Binder design against an FMN-binding protein from Prolixibacteraceae

Target, the FMN-binding protein: MKNYAFILLFVAGLLLDYSVSNAQNPGKIQKLLARELELDKSEFELQACDLNTELAEKINAAYKLYVKGEHSGLVILANGMGRYDEFTFLVLTNPDKSTRLVRVVNYVSEYGGEIGSKKWLGQFVGYKGEALKYGDDIQAISGATYSASSITHRMTEIMELIQRTDF

Starting minibinder: EKVLDFKDGNYDVSIRFTESGNLYIFLQEDDDDDDEILSDDEVLDIIKKYLKENDIDTEGKRFQVYYDDYILGVKKGKDGEEIDVI

Predicted complex (target, then binder):
């Protein structure tokens, strides 16, 4: 007899091993950004933003990114929802708050991991908060509908909010 | 459910087989601040090495591939030892 509790515990155990306190640890974000921006960790810094009530209801965390002392954008952490499991995603913006990159973290579901593809996530680059229609503005992914439509909706919601938020 | 774990001096690779015949593949670096940051191609090369060394038949299998805490995407195995870009 095999059950999904064993599979879920194994995947969760691996993710917990790397996220001792949480997946949104600034050090883990810095490692990701160093990789994605091809910078040394000493070349940039993250300054945590206080979240007002509306922001705190919609996102997990926000940071100002400074590269060699110059404001270089915002880092936003938020959750999306697959069919059964939440996942976390990171949005880096340009200084004008347009989308610069999107990455998916802590994705535990066996299905829908196609939303982690840099090619698919690249469709959000340049996005500022206009309404997006999944399957029209954003290419649908067969077999990943819940996760892909969720992150598309969340991107619309979050990017609209940050345009009208003074950080 | 079969799980393979490999420890290298710089990183750990974990391969988990699901009942549906799919794979989770995790590549995780040590928490040492001096660790080398791997490109996507380097991650794929490391994964291919461990799959080959352990005679894992990947043809037709679906992979969810992780580097540290983030998912890089999903791939399917092709004939031979080739894995398409994530």
């Amino acid at each position: 007899m095999k059950n999904y509790a064993f599979i879920l515990l194994f995947v969760a155990g691996l993710l917990l091993d790397y996220s001792v306190s949480n997946a949104q640890n600034p050090g883990k974000i810095q490692k990701l950004l160093a990789r994605e921006l091809e910078l040394d960790k000493s070349e940039f810094e993250l300054q945590a933003c206080d979240l007002n009530t509306e922001l705190a209801e919609k996102i997990n965390a926000a940071y100002k990114l400074y590269v060699k002392g110059e404001h270089s954008g915002l880092v936003i952490l938020a959750n999306g929802m697959g069919r059964y499991d939440e996942f976390t995603f990171l949005v880096l913006t340009n200084p004008d708050k347009s989308t610069r990159l999107v990455r998916v973290v802590n994705y535990v579901s066996e299905y829908g991991g196609e939303i982690g593809s840099k090619k698919w996530l690249g469709q959000f680059v340049g996005y500022k908060g206009e309404a997006l229609k999944y399957g029209d503005d954003i290419q649908a992914i067969s077999g990943a509908t819940y996760s892909a439509s969720s992150i598309t909706h969340r991107m619309t919601e979050i990017m609209e909010l940050i345009q009208r938020t003074d950080f | 459910e079969k799980v393979l774990d490999f420890k290298d001096g710089n990183y750990d690779v974990s391969i988990r087989f699901t009942e549906s015949g799919n794979l989770y593949i995790f590549l995780q670096e040590d928490d040492d601040d001096d660790d080398e940051i791997l490109s996507d191609d380097e991650v794929l090369d490391i994964i291919k090495k461990y799959l080959k060394e352990n005679d894992i038949d990947t043809e037709g299998k679906r992979f969810q591939v992780y580097y540290d805490d983030y998912i890089l995407g999903v791939k399917k195995g092709k004939d031979g030892e080739e894995i398409d870009v994530i």

All structures and outcomes here are computed predictions, not measurements.

The first step puts asparagine in place of both Asp68 and Asp69 in a binder loop, and is predicted to be deleterious. Position 69 keeps its backbone hydrogen bond to target Asn106, but position 68 loses its salt bridge to target Lys31. Neutral amides probably suit this lysine-rich surface less well than acids.

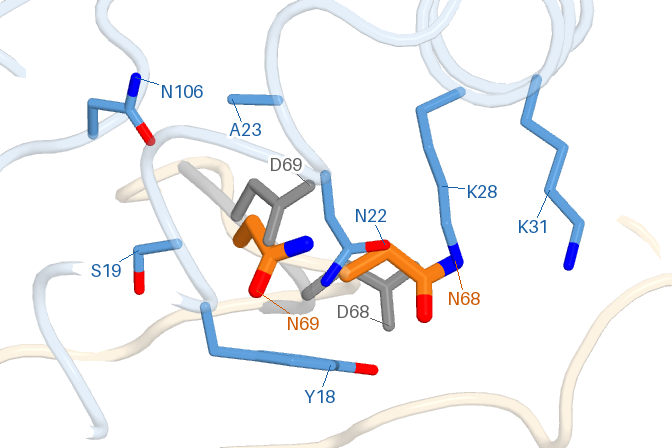
Asparagine in place of Asp68 and Asp69, with old side chains gray, new ones orange, and target residues, including Lys28, Lys31 and Asn106, blue. Throughout, dashed lines are the polar contacts of just the one model drawn; the description keeps to bonds found in a majority of the models.

Histidine in place of Arg62, arginine in place of Tyr66 and leucine in place of Asp69 are together expected to reduce affinity sharply. The original residues pair with target Glu114, lie against target Tyr107 and bond to target Asn106, respectively. The variant cannot be placed reliably on the target, so the cause stays open.

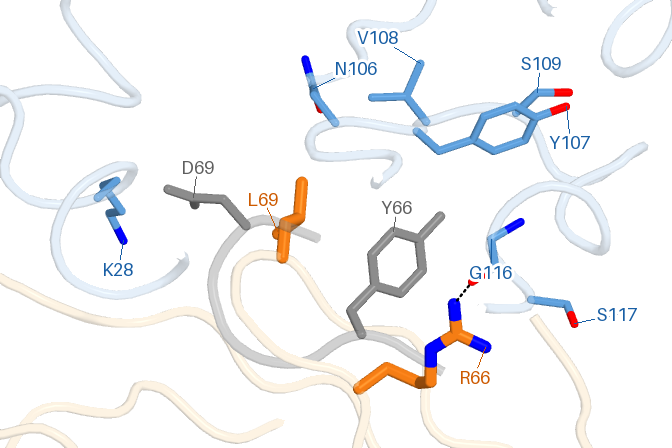
Arginine in place of Tyr66 and leucine in place of Asp69, with target Lys28, Asn106 and Tyr107.

The next step tries glutamine in place of Asp30, tyrosine in place of Leu72 and arginine in place of Val74, and is predicted to be strongly deleterious. Beforehand, Val74 rests on target Gly113 and Glu114, Leu72 only grazes the target and Asp30 makes no lasting contact. Larger side chains may crowd the target helix, though no dependable complex emerges to show it.

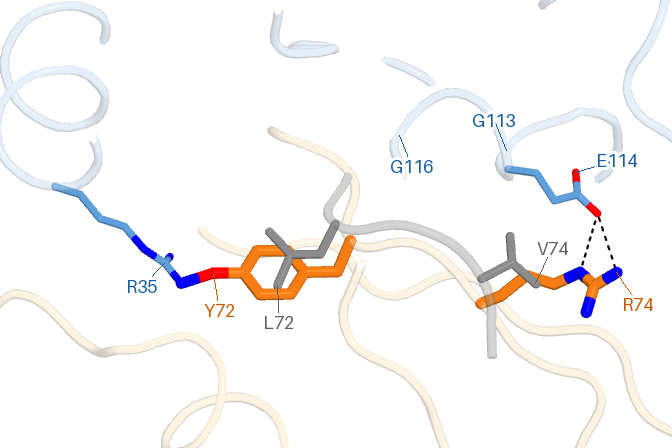
Tyrosine in place of Leu72 and arginine in place of Val74, with target Arg35, Gly113 and Glu114.

Methionine in place of Tyr24, asparagine in place of Glu36 and aspartate in place of Ser39 are expected to enhance affinity, and become the running best. Met24 stays against target Glu110, giving up tyrosine's contact with target Val11 and its hydrogen bonds to the target backbone. Neither Asn36 nor Asp39 engages steadily, while binder Asp34 and Asp69 gain contact with target Lys41 and Lys28, respectively. The loops may settle better, but no single edit can take the credit.

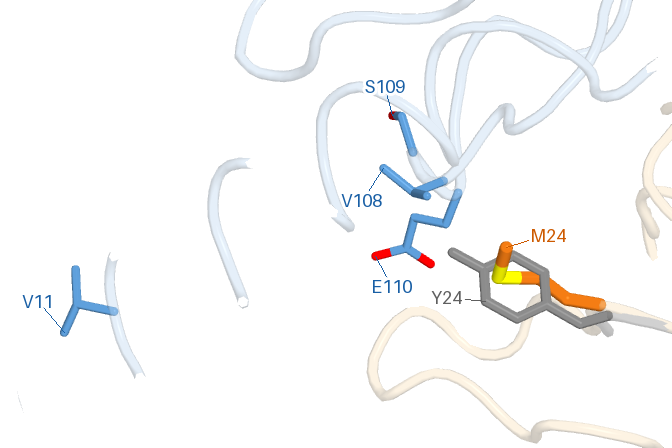
Methionine in place of Tyr24, with target Val11, Val108 and Glu110.

With leucine in place of Tyr70 and glutamine in place of Ile71, the predicted effect is neutral, and neither edit is kept. Leu70 retains target Arg103 but lets go of target Leu32 and Val105. Gln71 preserves the backbone bond to target Val104 and the packing against target Val104, Tyr107 and Gly113, adding Gly116. A polar side chain of suitable size apparently fits here.

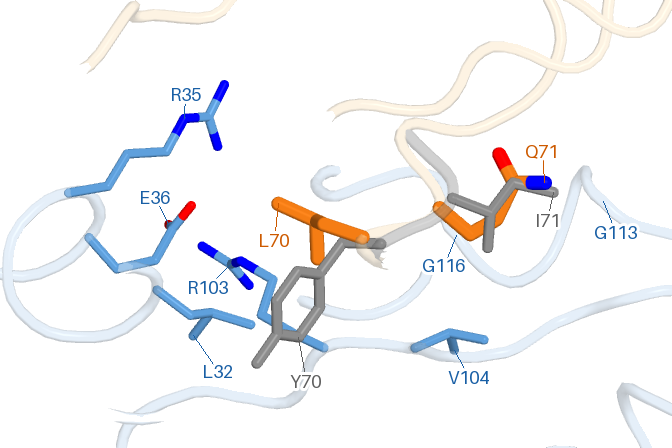
Leucine in place of Tyr70 and glutamine in place of Ile71, with target Leu32, Arg103 and Val104.

A large drop in affinity is expected from tyrosine in place of Met24 combined with aspartate in place of both Glu29 and Tyr67. The model finds no convincing arrangement. Since Tyr24 is compatible with the starting interface, suspicion falls more on shortening the acid that pairs with target Lys31, or on removing the Tyr67 ring from target Arg35.

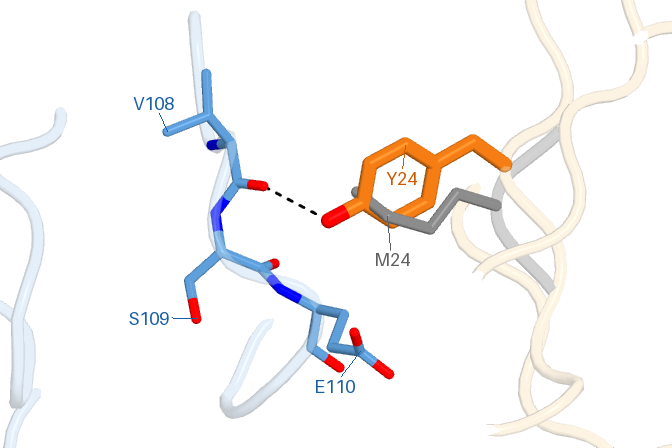
Tyrosine in place of Met24, with target Val108, Ser109 and Glu110.

Histidine in place of Ile37, isoleucine in place of Asp40 and phenylalanine in place of Ile71 are predicted to be highly deleterious. In the running best, Ile37 leans on target Ala34 and Arg35, and Asp40 pairs with target Lys118. Isoleucine cannot make that salt bridge, and a ring at 71 may be too bulky beside target Val104, but the variant's placement is too uncertain to confirm either explanation.

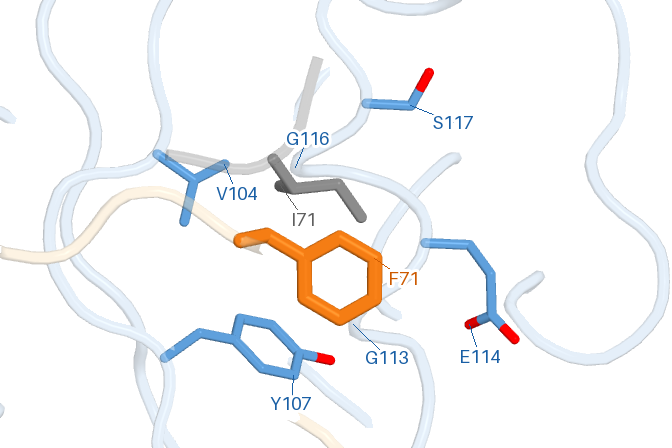
Phenylalanine in place of Ile71, with target Val104, Tyr107 and Gly113.

Putting leucine in place of both Gln64 and Tyr70 is expected to reduce affinity greatly. No trustworthy complex results. The Gln64 amide had hydrogen-bonded to the backbone of target Ser109 and Gly113, which a leucine side chain cannot do. That is the likelier cause, as Leu70 has already appeared in a neutral step.

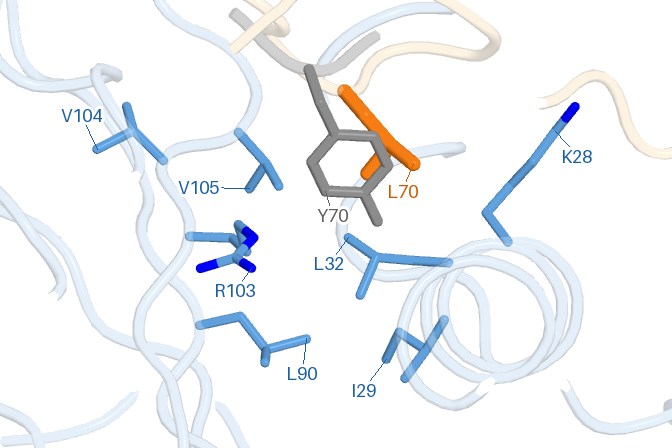
Leucine in place of Tyr70, with target Leu32, Arg103 and Val105.

Serine in place of Asp34 with leucine in place of Tyr70 is predicted to be beneficial, and both edits are carried forward. Ser34 only brushes target Lys41, where aspartate made a salt bridge, and Leu70 again keeps just target Arg103. Binder Asp69 also loses its pairing with target Lys28. These changes are all losses, so the contacts do not explain the improvement.

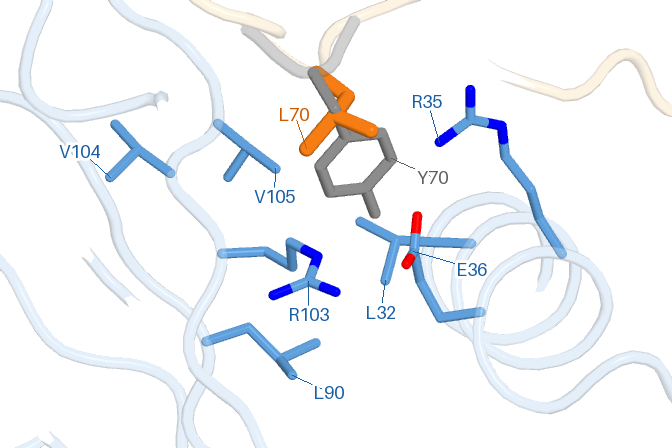
Leucine in place of Tyr70, with target Leu32, Arg35 and Arg103.

Methionine in place of Leu70, tryptophan in place of Ile71 and lysine in place of Val74 make a step predicted to be severely deleterious. The binder shifts: Met70 moves to target Leu32 and Arg35, and Trp71 loses target Tyr107 and the backbone bond to target Val104. Lys74 pairs with target Glu114 instead of binder Arg62 doing so, and binder Asp40 parts from target Lys118. The indole may be too large for its site, displacing the strand at a cost that new contacts elsewhere do not repay.

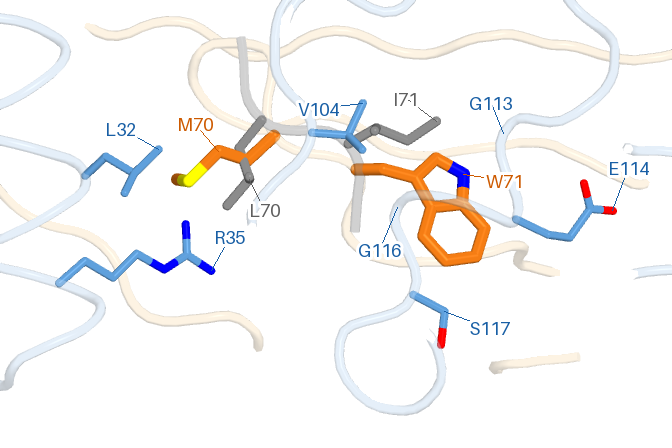
Tryptophan in place of Ile71 and methionine in place of Leu70, with target Leu32, Val104 and Gly113.

Enhanced affinity is expected from aspartate in place of Glu29, proline in place of Asp32 and leucine in place of Ile71, which all join the running best. Asp29 keeps the salt bridge to target Lys31, and Leu71 holds isoleucine's contacts while adding target Gly116. Pro32 has no stable partner but may stiffen its loop. Binder Ser34 gains a backbone hydrogen bond to target Lys41, and binder Asp69 pairs again with target Lys28. Closer packing and a steadier loop could both contribute.

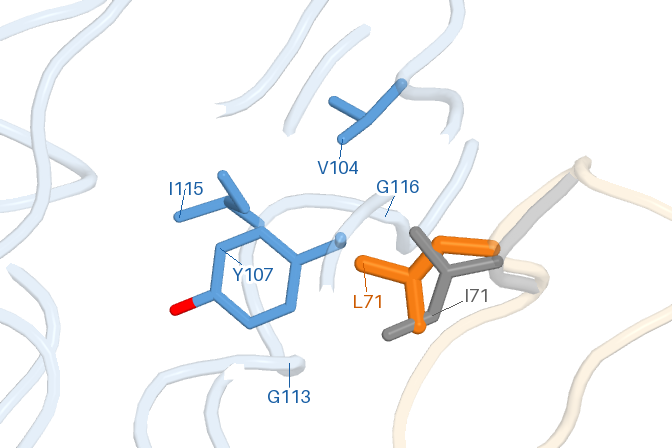
Leucine in place of Ile71, with target Val104, Tyr107, Gly113 and Gly116.

Histidine in place of Leu70 and alanine in place of Leu71 are predicted to be deleterious. His70 reaches more of the target, meeting its Leu32 and Glu36 and hydrogen-bonding to its Arg35. Ala71 keeps the backbone bond to target Val104 but falls short of target Tyr107, Gly113 and Gly116. The lost packing plausibly outweighs whatever histidine adds.

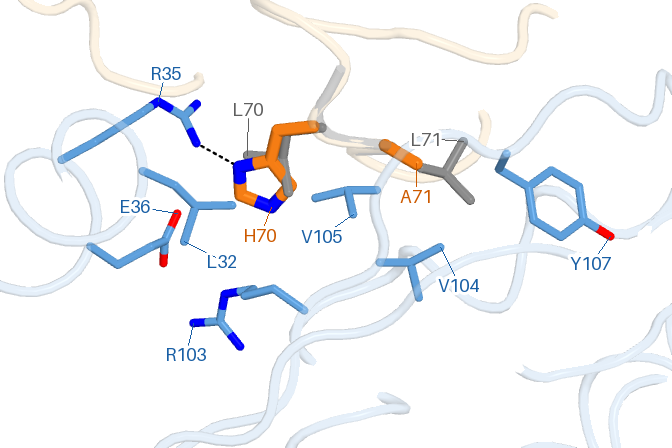
Histidine in place of Leu70 and alanine in place of Leu71, with target Arg35, Val104 and Tyr107.

For glutamate in place of Asp35, proline in place of Asp40 and alanine in place of Leu71, the expected reduction in affinity is large. Asp35 has no regular contact to lose, but Asp40 bridges to target Arg35 and Lys118. Proline removes that charge and may disturb the binder helix, probably compounding the lost bulk at 71. The modelled complex is too doubtful to say more.

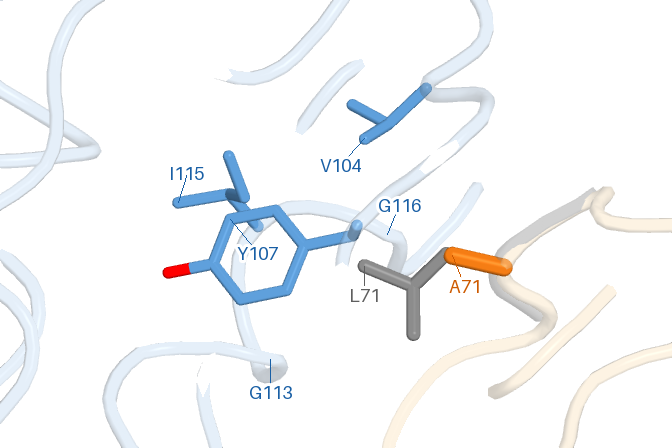
Alanine in place of Leu71, with target Val104, Tyr107 and Gly116.

Tryptophan in place of Asp39, aspartate in place of Val43 and threonine in place of Leu72 are predicted to be strongly deleterious. Trp39 spreads over target Leu32, Arg35 and Glu36, while positions 43 and 72 lose their light touch on that arginine. Binder Asp29 trades its salt bridge to target Lys31 for a backbone hydrogen bond, binder Ile37 leaves the same lysine, and binder Ser34 loses its bond to target Lys41. Accommodating the ring may unsettle the neighbouring loop.

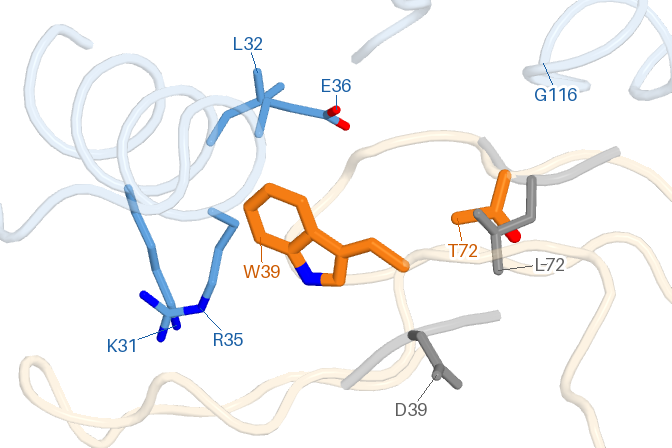
Tryptophan in place of Asp39 and threonine in place of Leu72, with the old binder laid onto the new pose beside target Lys31, Leu32 and Arg35.

Threonine in place of Ser14, histidine in place of Arg62 and leucine in place of Ile83 are predicted to be neutral, so the running best stands. Of these, only position 62 engages the target steadily, exchanging a salt bridge with target Glu114 for a bond to the backbone of target Glu110. Binder Ser20 and Asn22 gain hydrogen bonds as binder Val74 loses its packing, and the changes appear to cancel.

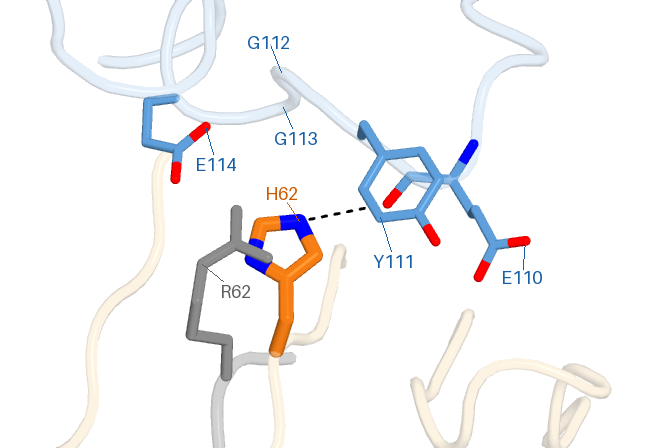
Histidine in place of Arg62, with target Glu110, Tyr111 and Glu114.

Threonine in place of Gln64 with tryptophan in place of Leu71 is expected to reduce affinity steeply. The shorter Thr64 loses glutamine's bonds to the target backbone. The binder shifts, Trp71 leaves target Val104 for the helix around target Ser117, and binder Asp40 separates from target Lys118. The resemblance to the earlier Trp71 variant suggests crowding, though the edit at 64 may matter as much.

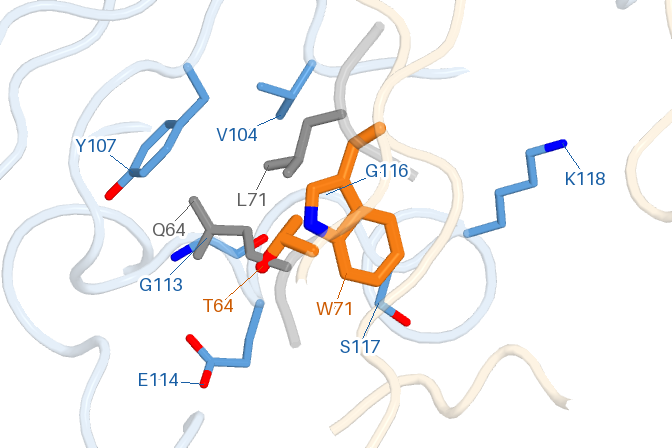
Tryptophan in place of Leu71 and threonine in place of Gln64, with target Val104, Gly113 and Ser117.

The best design overall carries Met24, Asp29, Pro32, Ser34, Asn36, Asp39, Leu70 and Leu71. Its interface is modelled with confidence, and together these edits are predicted to be strongly beneficial relative to the start.

Final sequence: EKVLDFKDGNYDVSIRFTESGNLMIFLQDDDPDSDNILDDDEVLDIIKKYLKENDIDTEGKRFQVYYDDLLLGVKKGKDGEEIDVI

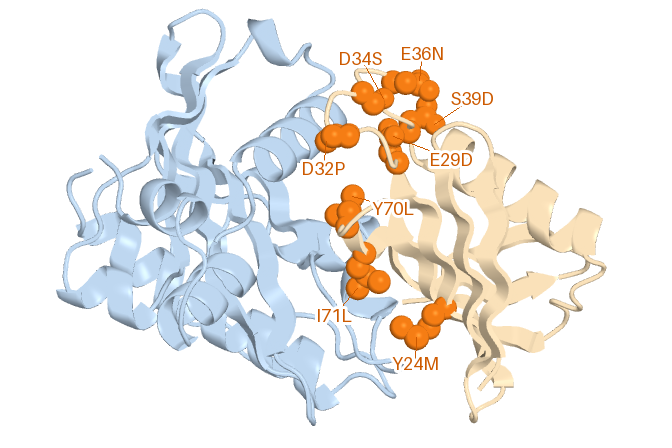
The whole final complex, with the target pale blue, the binder pale orange and side chains that differ from the start as orange spheres.

The predictions favor a binder whose backbone at 69 and 71 bonds to target Asn106 and Val104, with a medium-sized side chain at 71 reaching target Tyr107, Gly113 and Gly116. Leucine, isoleucine and glutamine all fit there, whereas every variant with alanine or an aromatic ring fares worse. They also favor glutamine at binder position 64 and tyrosine at 66 for bonding to the target backbone. Binder position 70 accepts leucine or tyrosine, and 62 can accept histidine as well as arginine.

Toward the target's basic side, the predictions favor acids: binder positions 29 and 68 for target Lys31, 69 for target Lys28, and 40 for target Arg35 and Lys118, with binder Ile37 and Tyr67 against that arginine. Every step combines edits, so these preferences are inferences. They argue against stripping those acids, replacing binder Gln64, or adding bulk at 39 or 71 that gains new contacts at the expense of established ones.